A binder for this site has to cover exposed leucines, prolines and aromatic rings while also satisfying the backbone of a strand edge and accommodating nearby acidic groups. The site belongs to a phosphotransferase from Actinomycetes, possibly a single domain of the protein, and the binder is an 84-residue miniprotein. All structures and binding outcomes here are computed predictions, and none comes from an assay.

Target sequence: AALPGLSAVDPRWIAEPAIAVRAVGEGLRALHDSLPIEDCPFDWGVPSRIANAADRGERVPDALREPPAIDRLVVCHGDACCPNTLIGDDGRWSGHVDLGGLGTGDRWADIAVASMSTAWNYGEGWEDALIEAYGVEPDRERLSYYRDLWNAT

Starting binder: MRRWKYFAIVINLDAKEFKGKEKIILKILEDIFDFLDKIEEEGKDEITEEEVEELMKKLAEKYGIDYEDLLKMVSIVKLRKSKR

A model of the two together, with the target as the first chain:
Amino acid sequence: AALPGLSAVDPRWIAEPAIAVRAVGEGLRALHDSLPIEDCPFDWGVPSRIANAADRGERVPDALREPPAIDRLVVCHGDACCPNTLIGDDGRWSGHVDLGGLGTGDRWADIAVASMSTAWNYGEGWEDALIEAYGVEPDRERLSYYRDLWNAT
Amino acid sequence: MRRWKYFAIVINLDAKEFKGKEKIILKILEDIFDFLDKIEEEGKDEITEEEVEELMKKLAEKYGIDYEDLLKMVSIVKLRKSKR
Repeated sequence: AALPGLSAVDPRWIAEPAIAVRAVGEGLRALHDSLPIEDCPFDWGVPSRIANAADRGERVPDALREPPAIDRLVVCHGDACCPNTLIGDDGRWSGHVDLGGLGTGDRWADIAVASMSTAWNYGEGWEDALIEAYGVEPDRERLSYYRDLWNAT
Repeated sequence: MRRWKYFAIVINLDAKEFKGKEKIILKILEDIFDFLDKIEEEGKDEITEEEVEELMKKLAEKYGIDYEDLLKMVSIVKLRKSKR
């Protein structure tokens, strides 16, 4: 079947970062609002991510073993970087790909990755726009923690 | 994290068919993940369109979802390389 849109980092959307960033943030919010945590068979929580890193022979720094309290549990995308949001012809998100990390976790696990990814793909200055499109006030402690966790796992 | 070297799964949350089927779709995704894991463990780098169609029809029947509706919500796409 044909994809319902192009990646947010397709040249079409790289040329229009304000539209792409809005679509990524809104698409991530929609995923978090749509998928139920009740009986979700997948786990993207901190203990699971640390255990998975250990299975690969990677030691997570001790400071990361004490995560902030959960803000809000959602079914996380698990790899919420910008390439993994599809955008339709109307400039709205149309789908999500690369779901191997899908699982219950703190929404900031995904927001941290998505916001960092805007800098990688669109240049500096888009991180707060991503968070605004998602629809939440920035939480700098959780952003910092989940960014470090992502880099270490 | 499960990573499939040759395949990606696409979810279209905006499809109207998705509403009311959220938990079932998670179970379908689990079955799809398991299928793709097995394919890649066997060393296969390709599945035919017929094999994908057979899987999706089986899953639609297993969970009582119309096949065409399922295709609007979830699909399997062959990858050529990493998107990062």

In the starting model, the binder's first strand runs along target H96 to L99, and its first helix lies over target L35 to F42. Its N-terminal loop meets target W44, D79 and G100. Each step makes replacements in the running best, initially this design, and is compared with it.

## Step 1: I9→L and L29→Y

With I9→L in the binder's first strand and L29→Y in its first helix, computed binding stays about the same. Both original residues only graze the target. L9 now rests against target L99, and the larger Y29 reaches target L35, F42 and L102. Elsewhere, binder D14 loses its salt bridge to target R92, so gains and losses may offset each other. Neither replacement is kept.

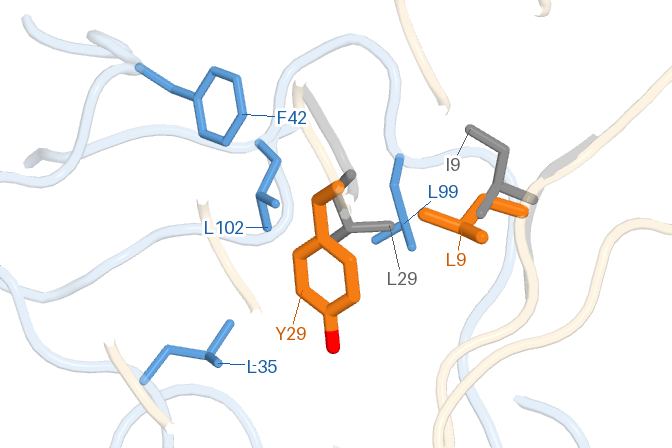
I9→L and L29→Y near target L35, F42, L99 and L102, with old side chains gray, new ones orange and target residues blue. Each close-up shows one of several predicted models, with close polar atoms joined by dashes; some don't hold up in repeat predictions, and the text doesn't count them.

## Step 2: K23→E

Reversing the charge in the binder's first helix with K23→E makes no real difference to computed binding. K23 lies against target P36 and E38 and forms a salt bridge with the latter, whereas E23 puts a negative charge beside that glutamate. Water probably screens this pair enough that neither attraction nor repulsion matters much. K23 stays.

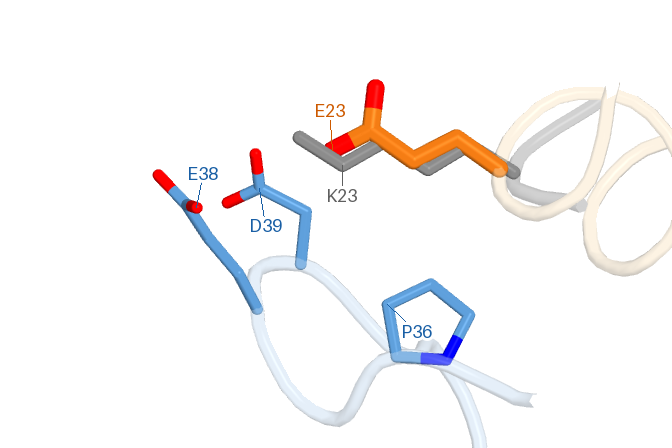
K23→E with target P36, E38 and D39.

## Step 3: R84→L

R84→L, at the binder's C-terminus, leaves computed binding level. Neither side chain holds a steady contact with the target, so the leucine apparently has nothing to bury itself against. The starting design remains the running best.

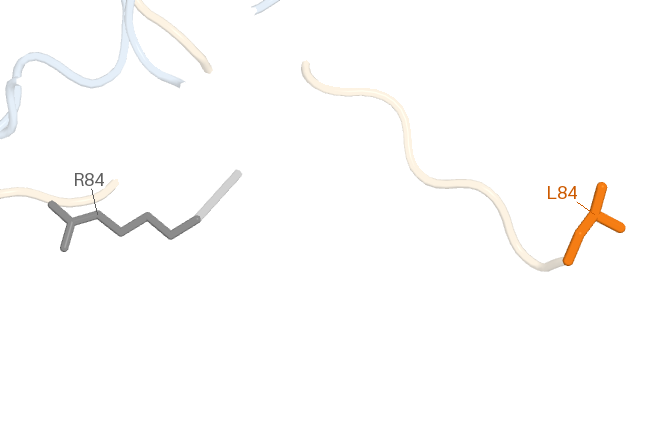
R84→L, with the old binder laid onto the new pose and no target residue close enough to draw.

## Step 4: A8→S and N12→M

Computed binding goes up when the binder takes A8→S and N12→M together. A8, in the first strand, has no lasting contact, while S8 hydrogen bonds to the backbone of target D98. In the loop after the strand, N12 only brushes target P4, S94 and G95, while M12 settles against P4. A small hydroxyl suits an exposed backbone group, and a flexible nonpolar chain suits a proline ring, so either could contribute. Both are carried into the new running best.

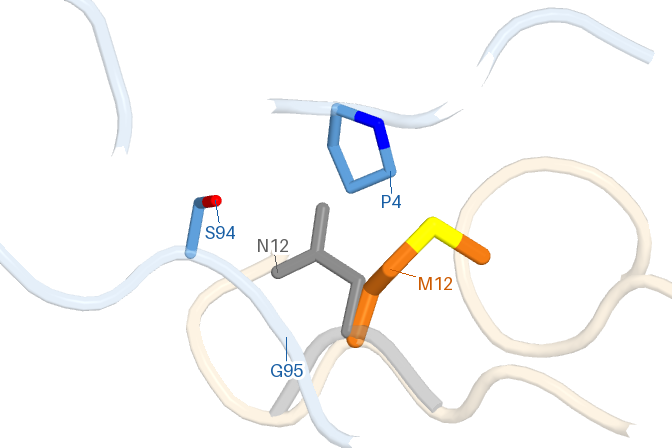
N12→M with target P4, S94 and G95.

## Step 5: K83→R

The conservative replacement K83→R in the binder's tail has no clear effect on computed binding. It preserves the positive charge, and neither residue engages the target consistently. It is not adopted.

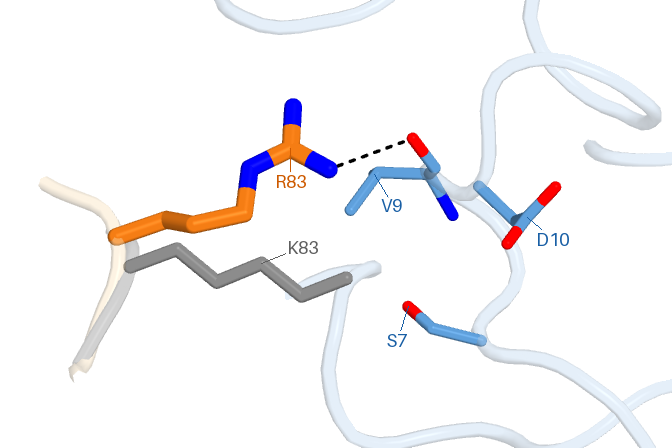
K83→R with target S7, V9 and D10.

## Step 6: L26→E and L29→A

L26→E and L29→A, both in the binder's first helix, send computed binding sharply down. In the running best, L26 nestles among target L35, P36 and C40, and L29 touches target F42. The variant has no reliably predicted pose, so its contacts cannot be read. A carboxylate facing a nonpolar patch, together with the bulk lost at position 29, plausibly unseats the helix, though the two effects cannot be separated. Both leucines stay.

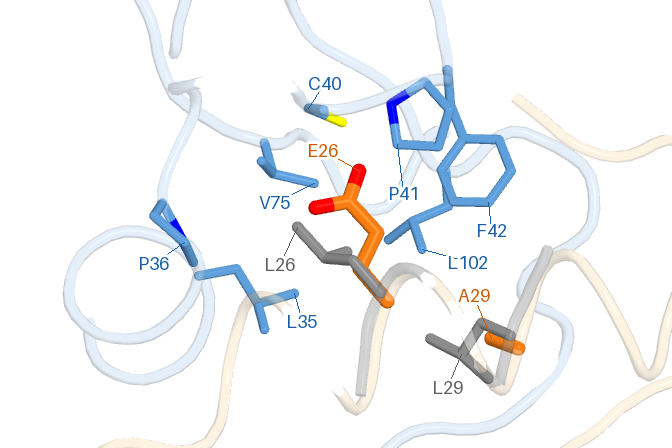
L26→E and L29→A, with the variant laid onto the earlier design's pose, beside target L35, P36, C40, P41, F42, V75 and L102.

## Step 7: L13→H

After L13→H, in the loop following the binder's first strand, computed binding is essentially unchanged. L13 contacts target L31, W93 and H96. The histidine keeps these partners, adds target A30 and hydrogen bonds to H96. The cost of taking a polar ring out of water may cancel what that bond provides. L13 is retained.

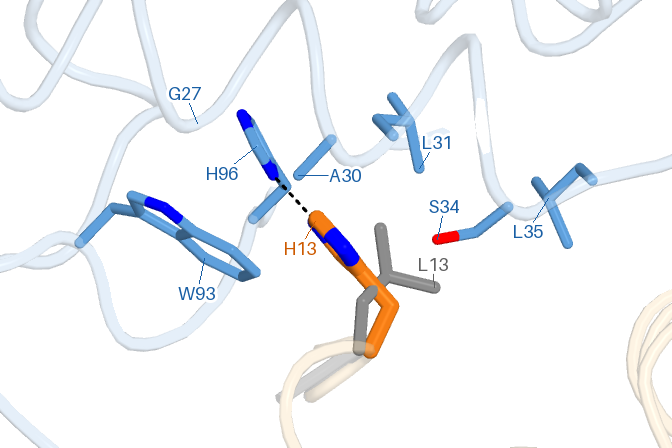
L13→H with target G27, A30, L31, S34, L35, W93 and H96.

## Step 8: F33→W

Enlarging the ring in the binder's first helix with F33→W brings computed binding down. Tryptophan meets the same target residues as phenylalanine: F42, L99 and L102. Other contacts loosen, including binder W4 with target G100, binder I9 with target L99 and binder K23 with target E38, although binder R3 gains a salt bridge to target D79. The bulkier indole may be nudging its surroundings out of place without reaching anything new. F33 stays.

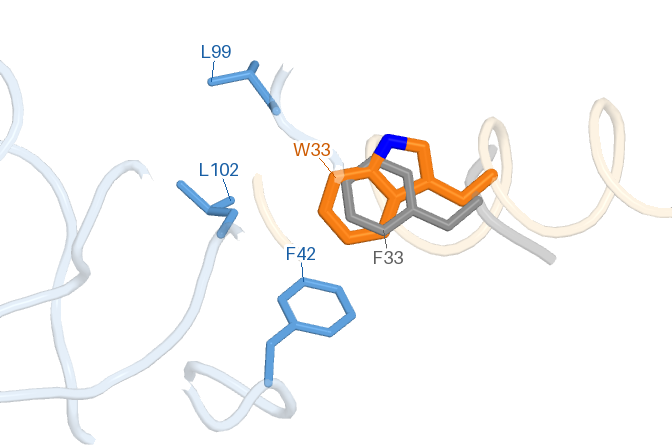
F33→W with target F42, L99 and L102.

## Step 9: R80→E

R80→E reverses a charge in the binder's C-terminal loop, and computed binding holds steady. Neither residue makes a persistent target contact, which probably explains the indifference. The running best is unchanged.

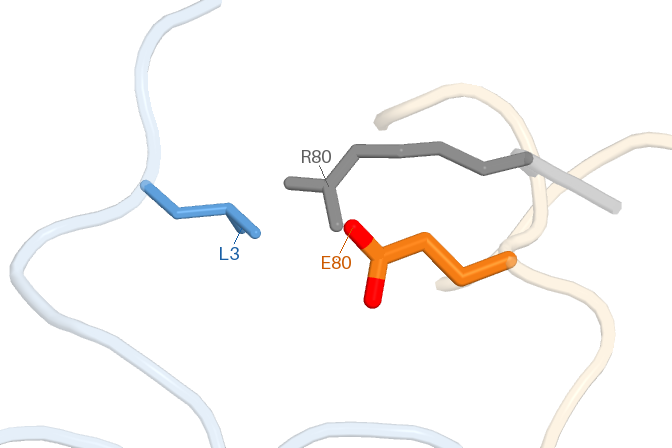
R80→E with target L3.

## Step 10: M12→H and D14→W

Computed binding goes down with the binder loop replacements M12→H and D14→W. H12 still touches target P4, as M12 does, but offers a more polar, less adaptable surface. D14 lies against target W93, whereas W14 moves to target S94, and binder I11 stops packing against target H96. The new rings may fit this loop poorly, but neither can be singled out. Both are discarded.

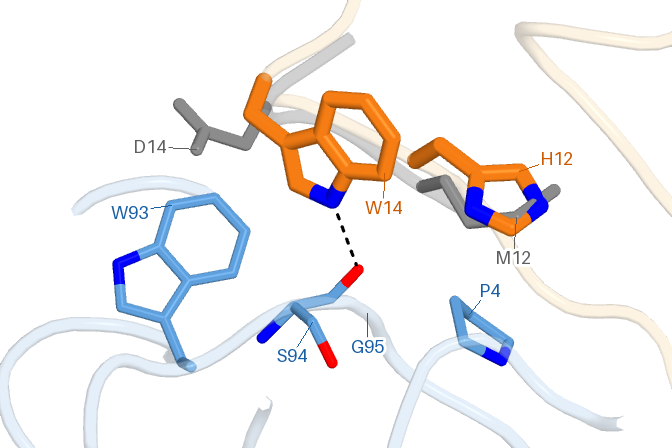
M12→H and D14→W with target P4, W93, S94 and G95.

## Step 11: E30→A and R84→Q

Pairing E30→A in the binder's first helix with R84→Q at its terminus leaves computed binding about where it was. E30 spans target P41 and F42, while the shorter alanine reaches only F42. Position 84 has no steady partner before or after. The glutamate's charge and its reach to P41 therefore look dispensable. Neither replacement is carried forward.

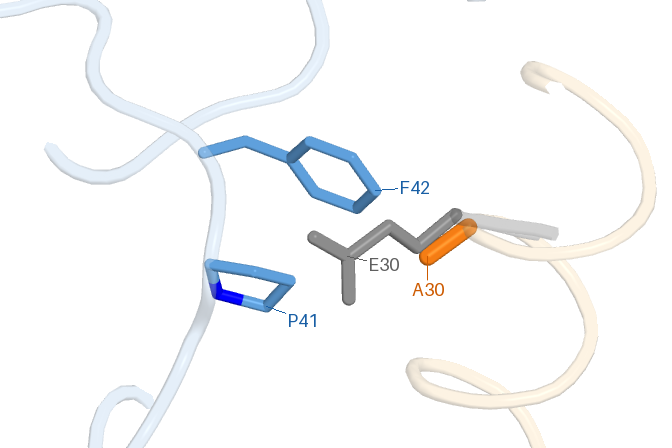
E30→A with target P41 and F42.

## Step 12: L26→F and E30→Q

With L26→F and E30→Q in the binder's first helix, computed binding goes down. F26 keeps the leucine's contacts with target L35, P36 and C40 and extends to target D39, P41 and V75. Meanwhile Q30 loses target P41, binder L29 leaves target F42, and binder K23 no longer rests on target E38. Since position 30 tolerates alanine, crowding by the phenyl ring is the likelier cause, though it is not tested alone. Touching more of the target need not mean fitting it better, and the pair is dropped.

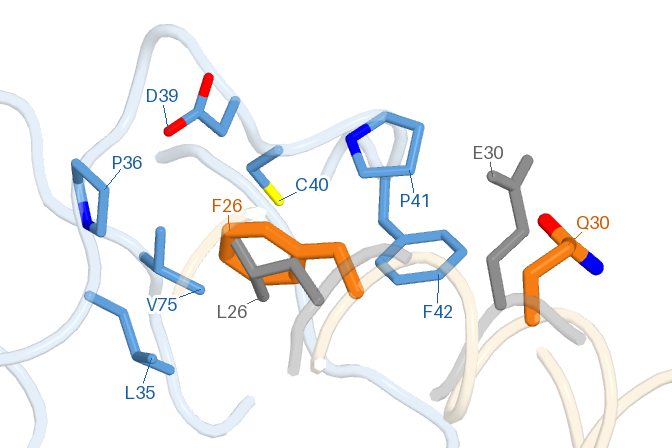
L26→F and E30→Q with target L35, P36, D39, C40, P41, F42 and V75.

## Step 13: I11→L

I11→L shifts a side-chain branch in the binder's first strand, and computed binding goes up. The backbone hydrogen bond to target H96 survives, but the isoleucine's packing against target H96 and L99 disappears, as do hydrogen bonds from binder S8 and I9 to target D98. Binder M1 gains contact with target D79. These contacts do not explain the improvement, which might instead reflect how leucine sits within the binder. L11 joins the running best.

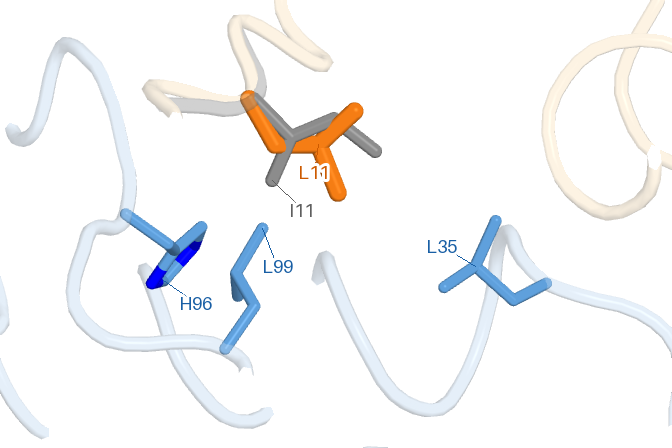
I11→L with target L35, H96 and L99.

## Step 14: L13→H and K83→R

Combining the binder replacements L13→H and K83→R barely moves computed binding. H13 again adds target A30 and H96, with a hydrogen bond to the latter, to the leucine's contacts with target L31 and W93. R83 now touches target V9, and binder S8 regains its bond to target D98. The added contacts seem to bring little net benefit, and neither replacement is kept.

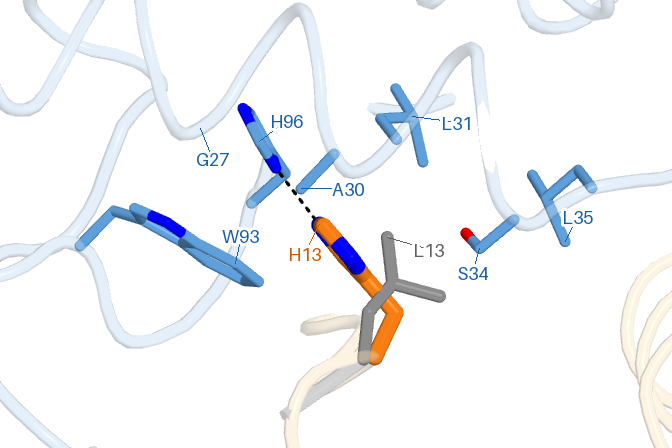
L13→H with target G27, A30, L31, S34, L35, W93 and H96.

## Step 15: D14→A

Trimming the binder's loop with D14→A leaves computed binding much the same. Alanine preserves the contact with target W93 and also meets target S94, forming a hydrogen bond between the two backbones. The carboxylate appears unnecessary here, yet removing it offers no clear advantage. D14 stays.

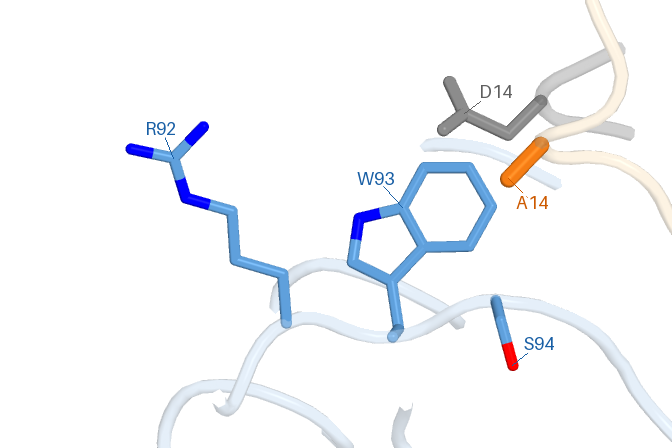
D14→A with target R92, W93 and S94.

## Step 16: I9→F and M12→R

When I9→F in the binder's strand accompanies M12→R in the following loop, computed binding goes down. F9 contacts target L99 just as I9 does. R12, however, abandons target P4 for target W93 and S94. Binder L13 slips from target L31 and W93 toward S34, and binder D14 also loses W93. The long, charged arginine may be displacing the loop, although the added bulk at position 9 could share the blame. Neither is adopted.

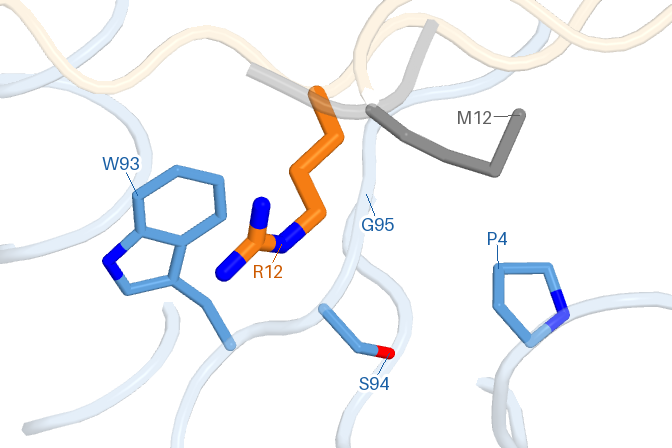
M12→R with target P4, W93, S94 and G95.

## The resulting design

The best design overall comes from step 13 and carries A8→S, I11→L and N12→M. Its computed binding is above that of the starting design, and its interface is predicted with confidence.

Final binder: MRRWKYFSIVLMLDAKEFKGKEKIILKILEDIFDFLDKIEEEGKDEITEEEVEELMKKLAEKYGIDYEDLLKMVSIVKLRKSKR

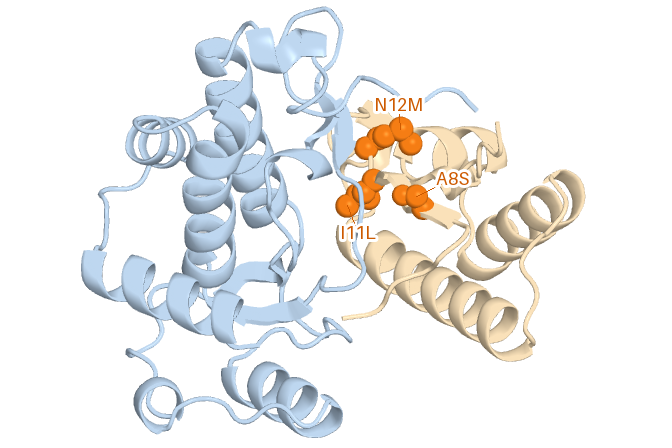
The whole final complex, with the target pale blue, the binder pale orange and side chains that differ from the start as orange spheres.

## What the target wants

On the binder's helix, the predictions favor nonpolar side chains of the right size: leucine at 26 against target L35, P36 and C40, and phenylalanine at 33 against target F42 and L99. They disfavor tryptophan at 33 and, in paired replacements, glutamate at 26 with alanine at 29, or phenylalanine at 26 with glutamine at 30.

Along the binder's strand and loop, they favor leucine at 11, with its backbone bonded to target H96, and serine at 8 together with methionine at 12, which covers target P4. Position 9 accepts isoleucine or leucine against target L99, and position 13 accepts leucine or histidine against target L31 and W93. Histidine or arginine at 12, tryptophan at 14 and phenylalanine at 9 are best avoided, though each appears only in a pair.

Binder M1, R2 and W4 around target G100, and binder F18 on target L35, also support the modelled interface but are never varied. Charge at binder positions 14, 23, 30, 80 and 84 makes little predicted difference. Overall, the predictions favor a backbone-paired strand and snug nonpolar packing over extra bulk or salt bridges.